# Stepwise substitutions in a minibinder against ribonuclease HI

The target is ribonuclease HI from Bacillaceae.

Target sequence: MIHVYTDGASAGNPGPSGAGLVFLKDGEAQEFRFHLGDKTNHEAEFAAVDIALEICLQKEWQQVAVRTDSKLVSDSIEKGHVKTKAYAGYLCSILDKIAQLELFFIMWVPSKQNKKADELARLAIREPKRLFR

Starting minibinder: MSRKERFRENWKLVRKYKKIIIKELGKNDLNKEEMIKKVKEGVKELKKLNLSLEVKMMLVKFMFFYLGGPELSNEKETKKEIKEFREILKQ

Backbone model:
């Protein structure tokens, strides 16, 4: 099972945003960060999970566990629904990727347990050339 | 039934029982011994349910993920226990 910590950060609401990802595989950490353009903080959090799942699919990682410090993101994915129209597109993209996996779990964690992903997300805010395709 | 359709059906079952499991387990952030003890208790309950082995094993992996976090739910840390629980649940 691949474990991934995700975080989205925004310099404003909306503002320049970044995604930070820490994958744990066989006791080894792999770190990624991407600039997201202008997003709200919640959009950045959804985008971070969506990017994490895309990387998993590209690497053919079929059993994935996501940890996020966004209660909105974790609850929306668990329920398969979000009331806010701005997040519906992100959630739809995420759920389509989850359906391609053999196994998927998501859990909320306190921000103190997500510090490295937060650091990566904040760095990516200032790196507009680090786009995810 | 296609693999994609089977996954969606299994996902619905897993979501339903995850809520029950979280209520029953309560605490997470357990040490290894506490985690294994709790998962063993959960396996006894899973054995009673009319669920496929595939769904039961997904729920075993969820219990490790929920209780132990990434360090203890790592495949290296739980490989032996998962193999043993699979044999128990086949019965």
């Amino acid at each position: 099972m691949i474990h991934v910590y995700t975080d989205g950060a925004s310099a404003g609401n909306p503002g320049p945003s970044g995604a930070g990802l820490v994958f744990l595989k066989d006791g080894e950490a792999q770190e990624f960060r991407f600039h997201l353009g202008d997003k709200t903080n919640h959009e950045a959090e959804f985008a971070a999970v969506d990017i994490a799942l895309e990387i998993c699919l590209q690497k053919e990682w079929q059993q994935v566990a996501v940890r996020t410090d966004s209660k909105l993101v974790s609850d929306s994915i668990e329920k398969g629904h979000v009331k806010t129209k701005a997040y519906a597109g992100y959630l739809c993209s995420i759920l389509d990727k989850i359906a391609q996996l053999e196994l998927f779990f998501i859990m909320w964690v306190p921000s103190k347990q997500n510090k490295k992903a937060d650091e990566l997300a904040r760095l990516a805010i200032r790196e507009p050339k680090r786009l995810f395709r | 039934m296609s693999r994609k359709e089977r996954f969606r059906e299994n996902w619905k079952l897993v979501r339903k029982y995850k809520k029950i499991i979280i209520k029953e387990l309560g605490k997470n952030d357990l040490n290894k011994e506490e985690m294994i003890k709790k998962v063993k208790e959960g396996v006894k309950e899973l054995k009673k349910l009319n669920l496929s082995l595939e769904v039961k094993m997904m729920l075993v992996k969820f219990m490790f993920f929920y209780l132990g976090g990434p360090e203890l739910s790592n495949e290296k840390e739980t490989k032996k226990e998962i193999k043993e629980f699979r044999e128990i649940l086949k019965q």

Every structure and binding outcome here is computed, and none has been measured.

## Step 1: Valine in place of Phe65

The binder's Phe65, in helix 3, lies against target Ala65, Arg67, Phe105 and Met107, all on strands. With valine in its place, the binder is predicted to outbind the starting design, and the variant becomes the reference, the design on which the next substitution is made.

Val65 keeps target Phe105 and Met107, adds Met1 and His3, and hydrogen-bonds through its own backbone to Arg67. The smaller side chain probably lets the helix settle closer to the sheet.

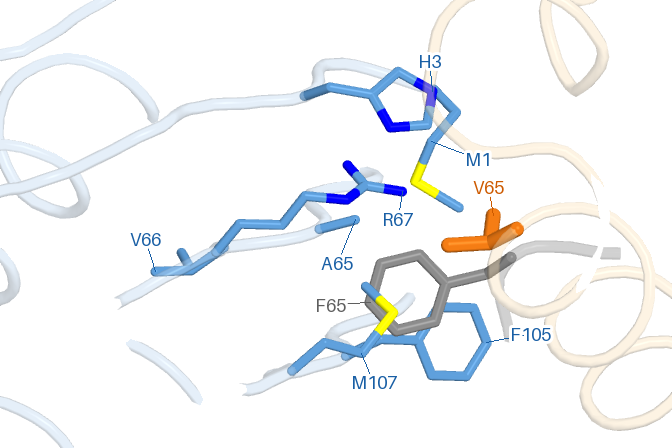
Valine (orange) in place of binder Phe65 (gray), with target residues in blue, including Met1, His3, Arg67, Phe105 and Met107. Only one of the repeated predictions is pictured each time, with dashes for its possible hydrogen bonds; some don't hold up in repeat predictions, and the text doesn't count them.

## Step 2: Asparagine in place of Phe62

The binder's Phe62, a turn earlier in helix 3, rests on target Phe105. As I read the prediction, asparagine here is a large loss for binding, and the reference stands.

The variant cannot be placed reliably on the target, so its contacts are unknown. A small polar amide is presumably a poor substitute for a ring that covers a hydrophobic surface.

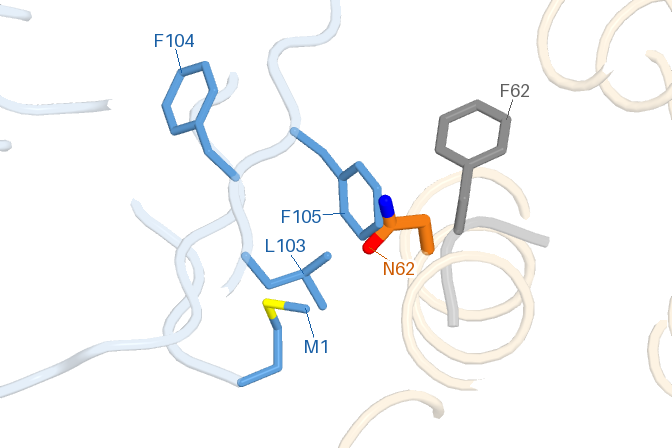
Asparagine in place of binder Phe62, overlaid on the earlier design's pose, with target Met1, Leu103, Phe104 and Phe105.

## Step 3: Tyrosine in place of Val65

The binder's Val65 touches target Met1, His3, Phe105 and Met107, with its backbone bonded to Arg67. The verdict on the tyrosine variant is that it is predicted to bind far worse, so valine stays.

Tyr65 reaches target Ala65 but gives up Met1 and the hydrogen bond to Arg67. Binder Tyr66 gains target Met107, while binder Lys61 loses target Phe105. The bulky ring seems to change how the helix sits.

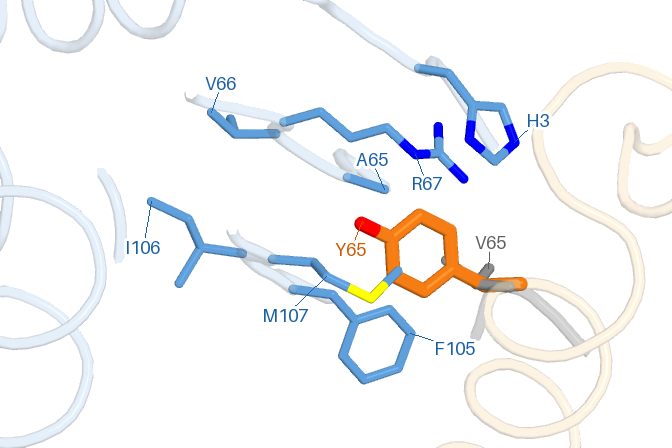
Tyrosine in place of binder Val65, near target His3, Ala65, Arg67, Phe105 and Met107.

## Step 4: Asparagine in place of Arg3

The binder's Arg3, at the start of helix 1, only grazes target Gln62, Gln100, Leu101 and Glu102. Asparagine, when placed in the reference, leaves predicted binding about where it was and is not kept.

Asn3 makes no lasting contact, and binder Phe62 picks up target Met107. The arginine's glancing contacts probably contribute little.

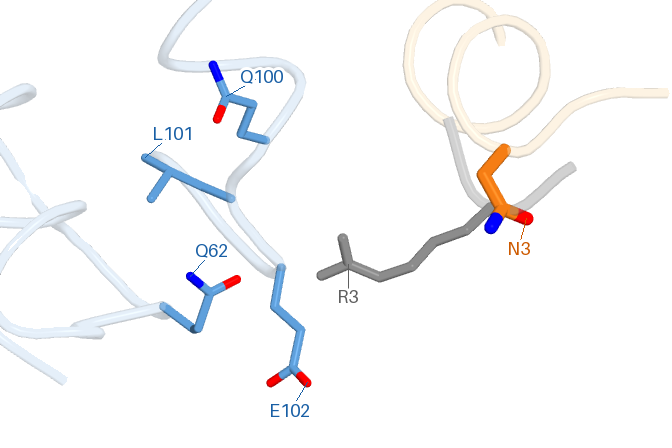
Asparagine in place of binder Arg3, with target Gln62, Gln100, Leu101 and Glu102.

## Step 5: Tyrosine in place of Phe62

This substitution adds a hydroxyl to the binder ring that sits on target Phe105. The model output for tyrosine is impaired binding, and phenylalanine stays.

Tyr62 still meets target Phe105 and adds Met107, so the contacts do not explain the loss. One possibility is the cost of taking a hydroxyl out of water into nonpolar surroundings, which would fit the result with asparagine.

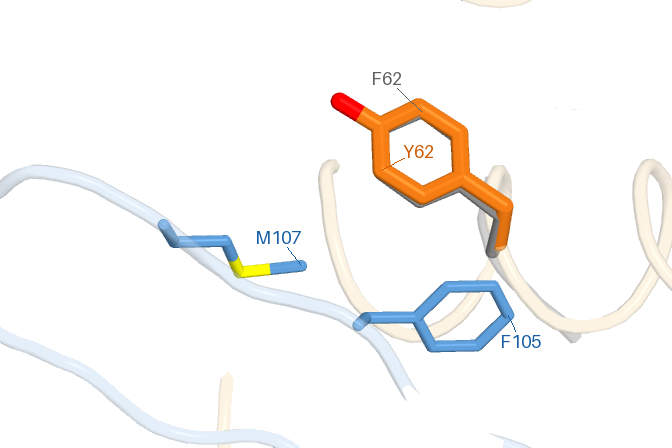
Tyrosine in place of binder Phe62, beside target Phe105 and Met107.

## Step 6: Aspartate in place of Trp11

In the current reference, binder Trp11 in helix 1 only brushes target Ile77, Glu78, Leu95 and Phe104. With aspartate in place, the modelled binder appears to match the reference, which is retained.

Asp11 has just a faint contact with target Phe104. That so drastic a change is tolerated suggests the tryptophan is doing little in this pose.

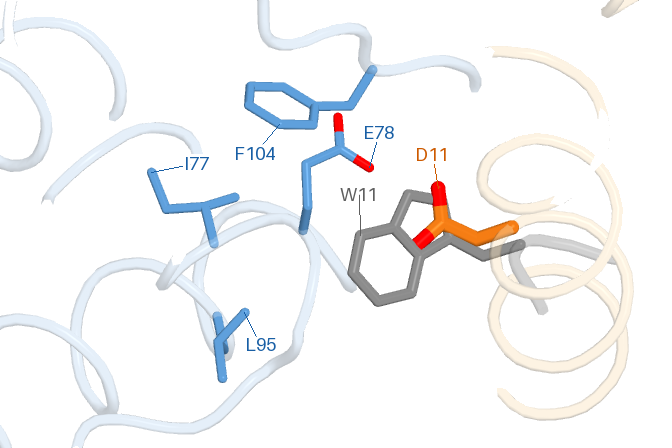
Aspartate in place of binder Trp11, with target Ile77, Glu78, Leu95 and Phe104.

## Step 7: Alanine in place of Arg3

Alanine removes the long, charged binder side chain that skims target Gln62 and Gln100 through Glu102. The way I see the prediction, this is a non-event for binding, and it is not carried forward.

Ala3 has no stable partner. Elsewhere, binder Lys18 bonds to the backbone of target Ile106 and binder Phe62 reaches target Met107, without evident net benefit.

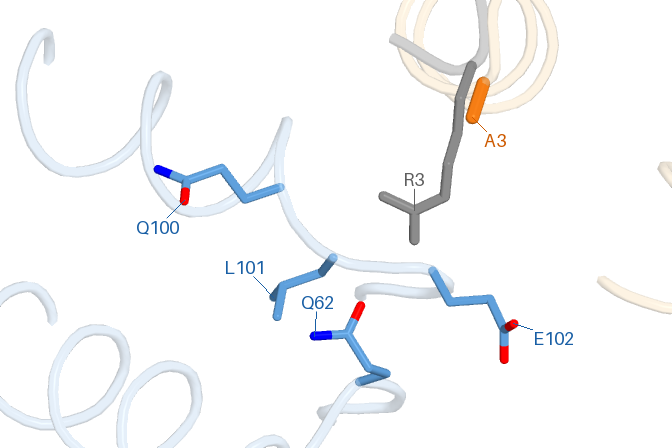
Alanine in place of binder Arg3, with target Gln62, Gln100, Leu101 and Glu102.

## Step 8: Leucine in place of Lys61

The binder's Lys61, in helix 3, lies across target Leu103 and Phe105 and hydrogen-bonds to Gln63. The upshot for the leucine variant is that it is expected to bind far worse, so lysine stays.

No trustworthy pose emerges. Lysine offers a slender hydrocarbon stem with a charged tip that can remain in water, and a branched, wholly nonpolar residue probably cannot fill both roles.

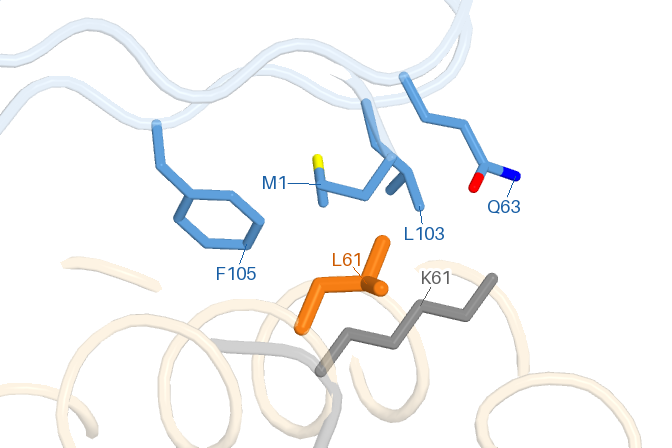
Leucine in place of binder Lys61, with target Met1, Gln63, Leu103 and Phe105.

## Step 9: Glutamine in place of Tyr17

The binder's Tyr17, in helix 1, has no persistent contact with the target. Glutamine, when put into the reference, leaves computed binding essentially unmoved and is not adopted.

Gln17 also stays clear of the target. Binder Phe62 gains target Met107, and binder Lys61 loses its bond to target Gln63, hinting that this bond is not what makes the lysine valuable.

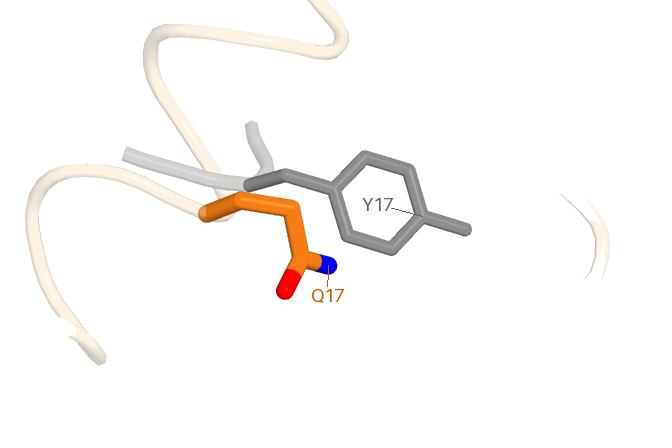
Glutamine in place of binder Tyr17, with no target residue near enough to draw.

## Step 10: Asparagine in place of Arg15

The binder's Arg15, in helix 1, leans on target Glu78 and hydrogen-bonds to the backbone of Glu78 and Lys79. The model output for asparagine is improved binding, and this variant becomes the reference.

Asn15 keeps the packing and backbone bond at target Glu78 but lets go of Lys79. Binder Lys18 now bonds to the backbone of target Ile106, binder Lys19 forms a salt bridge with target Glu78, and binder Phe62 reaches target Met107. Binder Lys61 loses its bond to target Gln63, and binder Pro70 leaves target Tyr5. Holding the same backbone with a shorter side chain may draw helix 1 closer.

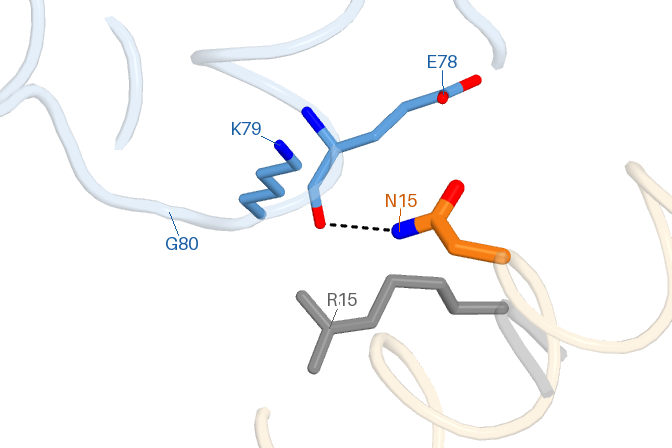
Asparagine in place of binder Arg15, beside target Glu78, Lys79 and Gly80.

## Step 11: Phenylalanine in place of Val65

This restores the starting residue where binder Val65 touches target Met1, His3, Phe105 and Met107 and bonds to Arg67. With phenylalanine in place, the binder is predicted to fall far short of the reference, so valine remains.

Like tyrosine, the ring gains target Ala65 at the expense of Met1 and the bond to Arg67. Binder Lys19 also loses its salt bridge, and binder Phe62 loses target Met107. Excess bulk again seems the likely cause.

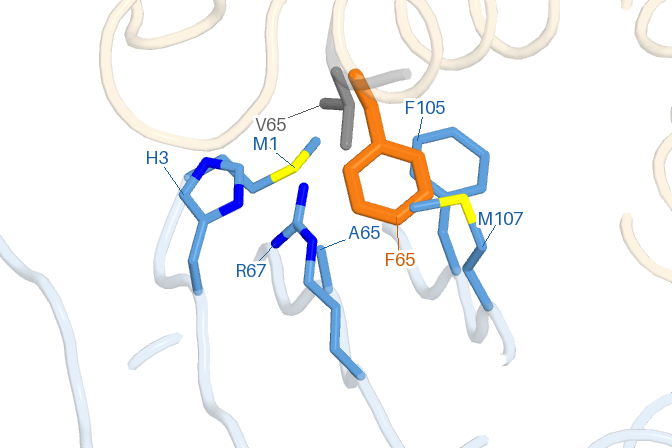
Phenylalanine in place of binder Val65, with target Met1, His3, Ala65, Arg67, Phe105 and Met107.

## Step 12: Serine in place of Lys27

The binder's Lys27 sits in a loop and has no regular partner on the target. To my reading, serine makes no real difference to predicted binding, and the reference is unchanged.

Ser27 is equally uninvolved and no other contacts change, as expected of a position outside the interface.

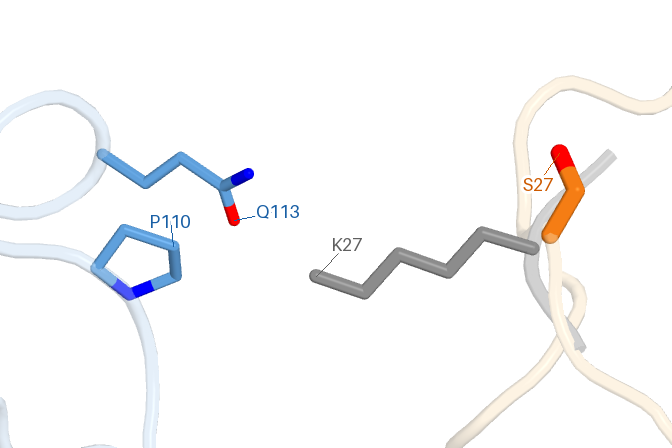
Serine in place of binder Lys27, with target Pro110 and Gln113.

## Step 13: Valine in place of Trp11

In the reference carrying Asn15, binder Trp11 presses against target Ile77 and Phe104 and hydrogen-bonds to the backbone of Ile77 and Glu78. The finding for the valine variant is that it is predicted to bind worse, and it is dropped.

Val11 holds no consistent contact, probably because it is short and its side chain cannot hydrogen-bond. Aspartate may have been tolerated in step 6 because the tryptophan then had little to lose.

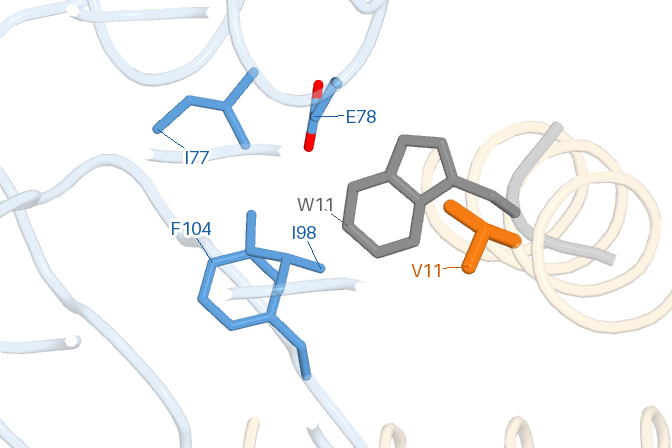
Valine in place of binder Trp11, with target Ile77, Glu78, Ile98 and Phe104.

## Step 14: Alanine in place of Val14

The binder's Val14, in helix 1, makes only light contact with target Phe105. Alanine, when placed in the reference, shifts predicted binding unfavorably, so valine is retained.

Ala14 has no settled contact, although binder Trp11 gains target Leu95 and a bond to the backbone of Phe104. Valine's extra methyl groups may help shield target Phe105 from water more than the light contact implies.

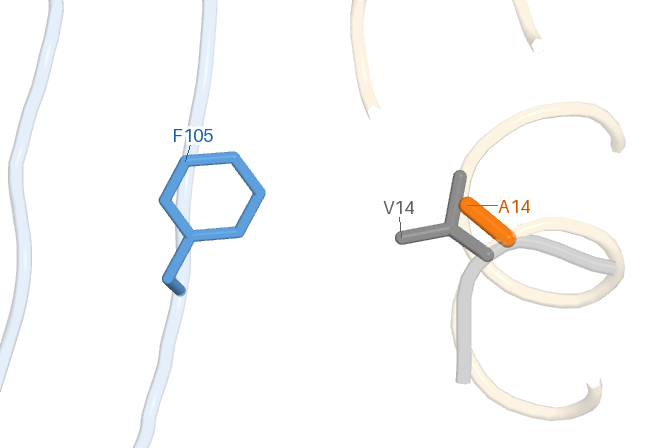
Alanine in place of binder Val14, beside target Phe105.

## Step 15: Tyrosine in place of Trp11

The binder's Trp11 still lies against target Ile77 and Phe104, bonded to the backbone of Ile77 and Glu78. For tyrosine, the model returns improved binding, and the variant becomes the reference.

Tyr11 keeps the backbone bond to target Ile77 and rests against Ile98, while binder Val14 now sits firmly on target Phe105. Tyrosine has the reach and hydrogen-bond donor that valine and aspartate lack, and its narrower ring may let the helix seat better than tryptophan does.

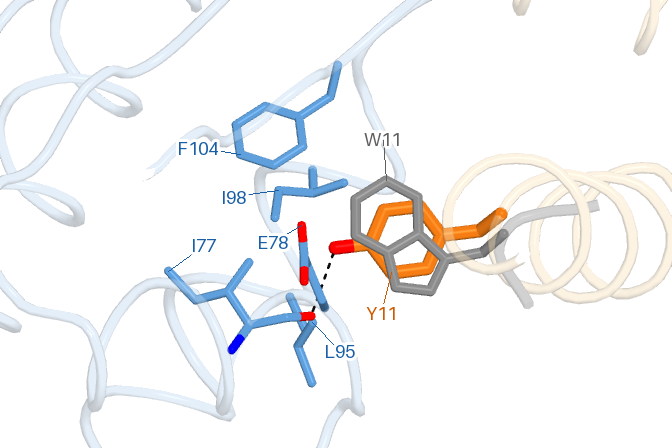
Tyrosine in place of binder Trp11, with target Ile77, Glu78, Leu95, Ile98 and Phe104.

## Step 16: Leucine in place of Val65

Leucine adds a carbon where binder Val65 meets target Met1, His3, Phe105 and Met107 and bonds to Arg67. With it in place, the modelled binder appears to underperform the reference, which stands.

Leu65 touches target Ala65, Phe105 and Met107 but loses Met1, His3 and the hydrogen bond. Binder Lys61 also comes off target Phe105. Even a nonaromatic residue seems to displace the helix once it outgrows valine, though the penalty is smaller than in steps 3 and 11.

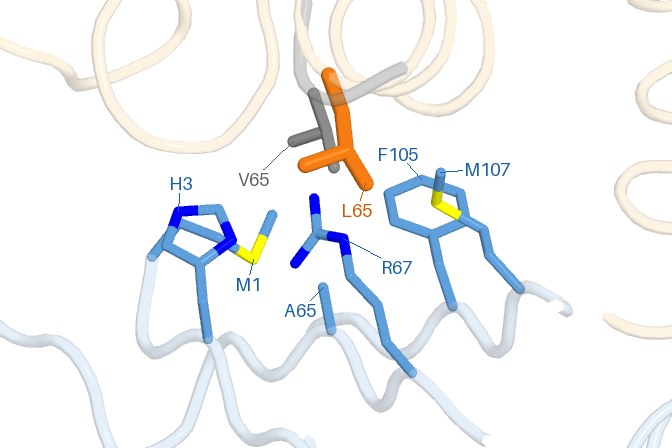
Leucine in place of binder Val65, with target Met1, His3, Ala65, Arg67, Phe105 and Met107.

## Step 17: Tryptophan in place of Lys61

The binder's Lys61 now lies on target Leu103 and Phe105 without bonding to Gln63. As I see it, tryptophan is a large loss for predicted binding, and lysine stays.

As with leucine, the complex is too uncertain for contacts to be read. Both results suggest that this site needs lysine's flexibility, its charge or both.

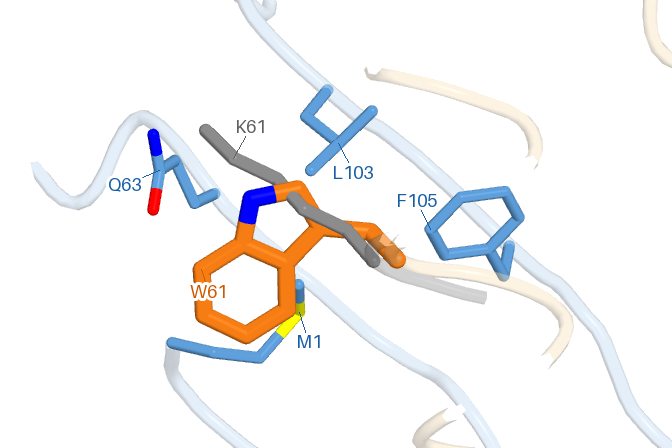
Tryptophan in place of binder Lys61, with target Met1, Gln63, Leu103 and Phe105.

## Step 18: Glutamate in place of Arg3

This reverses the charge of binder Arg3, which now only skims target Ala99. Glutamate, when introduced into the reference, leaves predicted binding much as it was and is not kept.

Glu3 finds no lasting partner. Together with asparagine and alanine, it suggests that neither size nor charge matters much here.

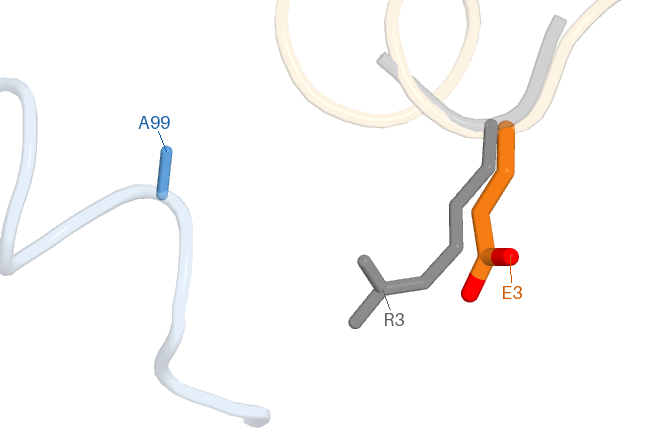
Glutamate in place of binder Arg3, near target Ala99.

## The final design

The best design overall is the reference from step 15, with tyrosine in place of Trp11, asparagine in place of Arg15 and valine in place of Phe65. It is predicted to bind far better than the start, and its interface is modelled with confidence.

Final minibinder: MSRKERFRENYKLVNKYKKIIIKELGKNDLNKEEMIKKVKEGVKELKKLNLSLEVKMMLVKFMFVYLGGPELSNEKETKKEIKEFREILKQ

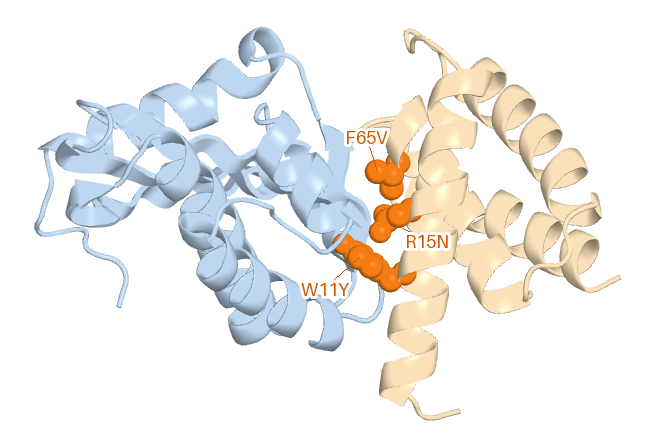
The whole final complex, with the target pale blue, the binder pale orange and the side chains that differ from the start as orange spheres.

## What this target wants from a binder

The predictions favor close nonpolar cover over the target's sheet at Leu103, Phe105 and Met107. Binder Val14, Lys61, Phe62 and Val65 converge on target Phe105. Binder position 65 does best with compact valine, whose backbone can bond to target Arg67, so leucine and aromatic rings are best avoided. Position 62 favors phenylalanine over more polar residues, position 61 favors lysine over leucine or tryptophan, and position 14 suffers when trimmed to alanine.

Along binder helix 1, the predictions favor side chains sized to hydrogen-bond with the target's backbone: Tyr11 to target Ile77, and short Asn15 to target Glu78. Binder Lys18 adds a salt bridge to target Glu78 and a bond to the backbone of Ile106, while binder Phe7, Met58 and Pro70 extend the packing, though these four positions go untested. Binder positions 3, 17 and 27 appear indifferent to the substitutions tried. At the interface itself, the predictions favor a close fit over added bulk.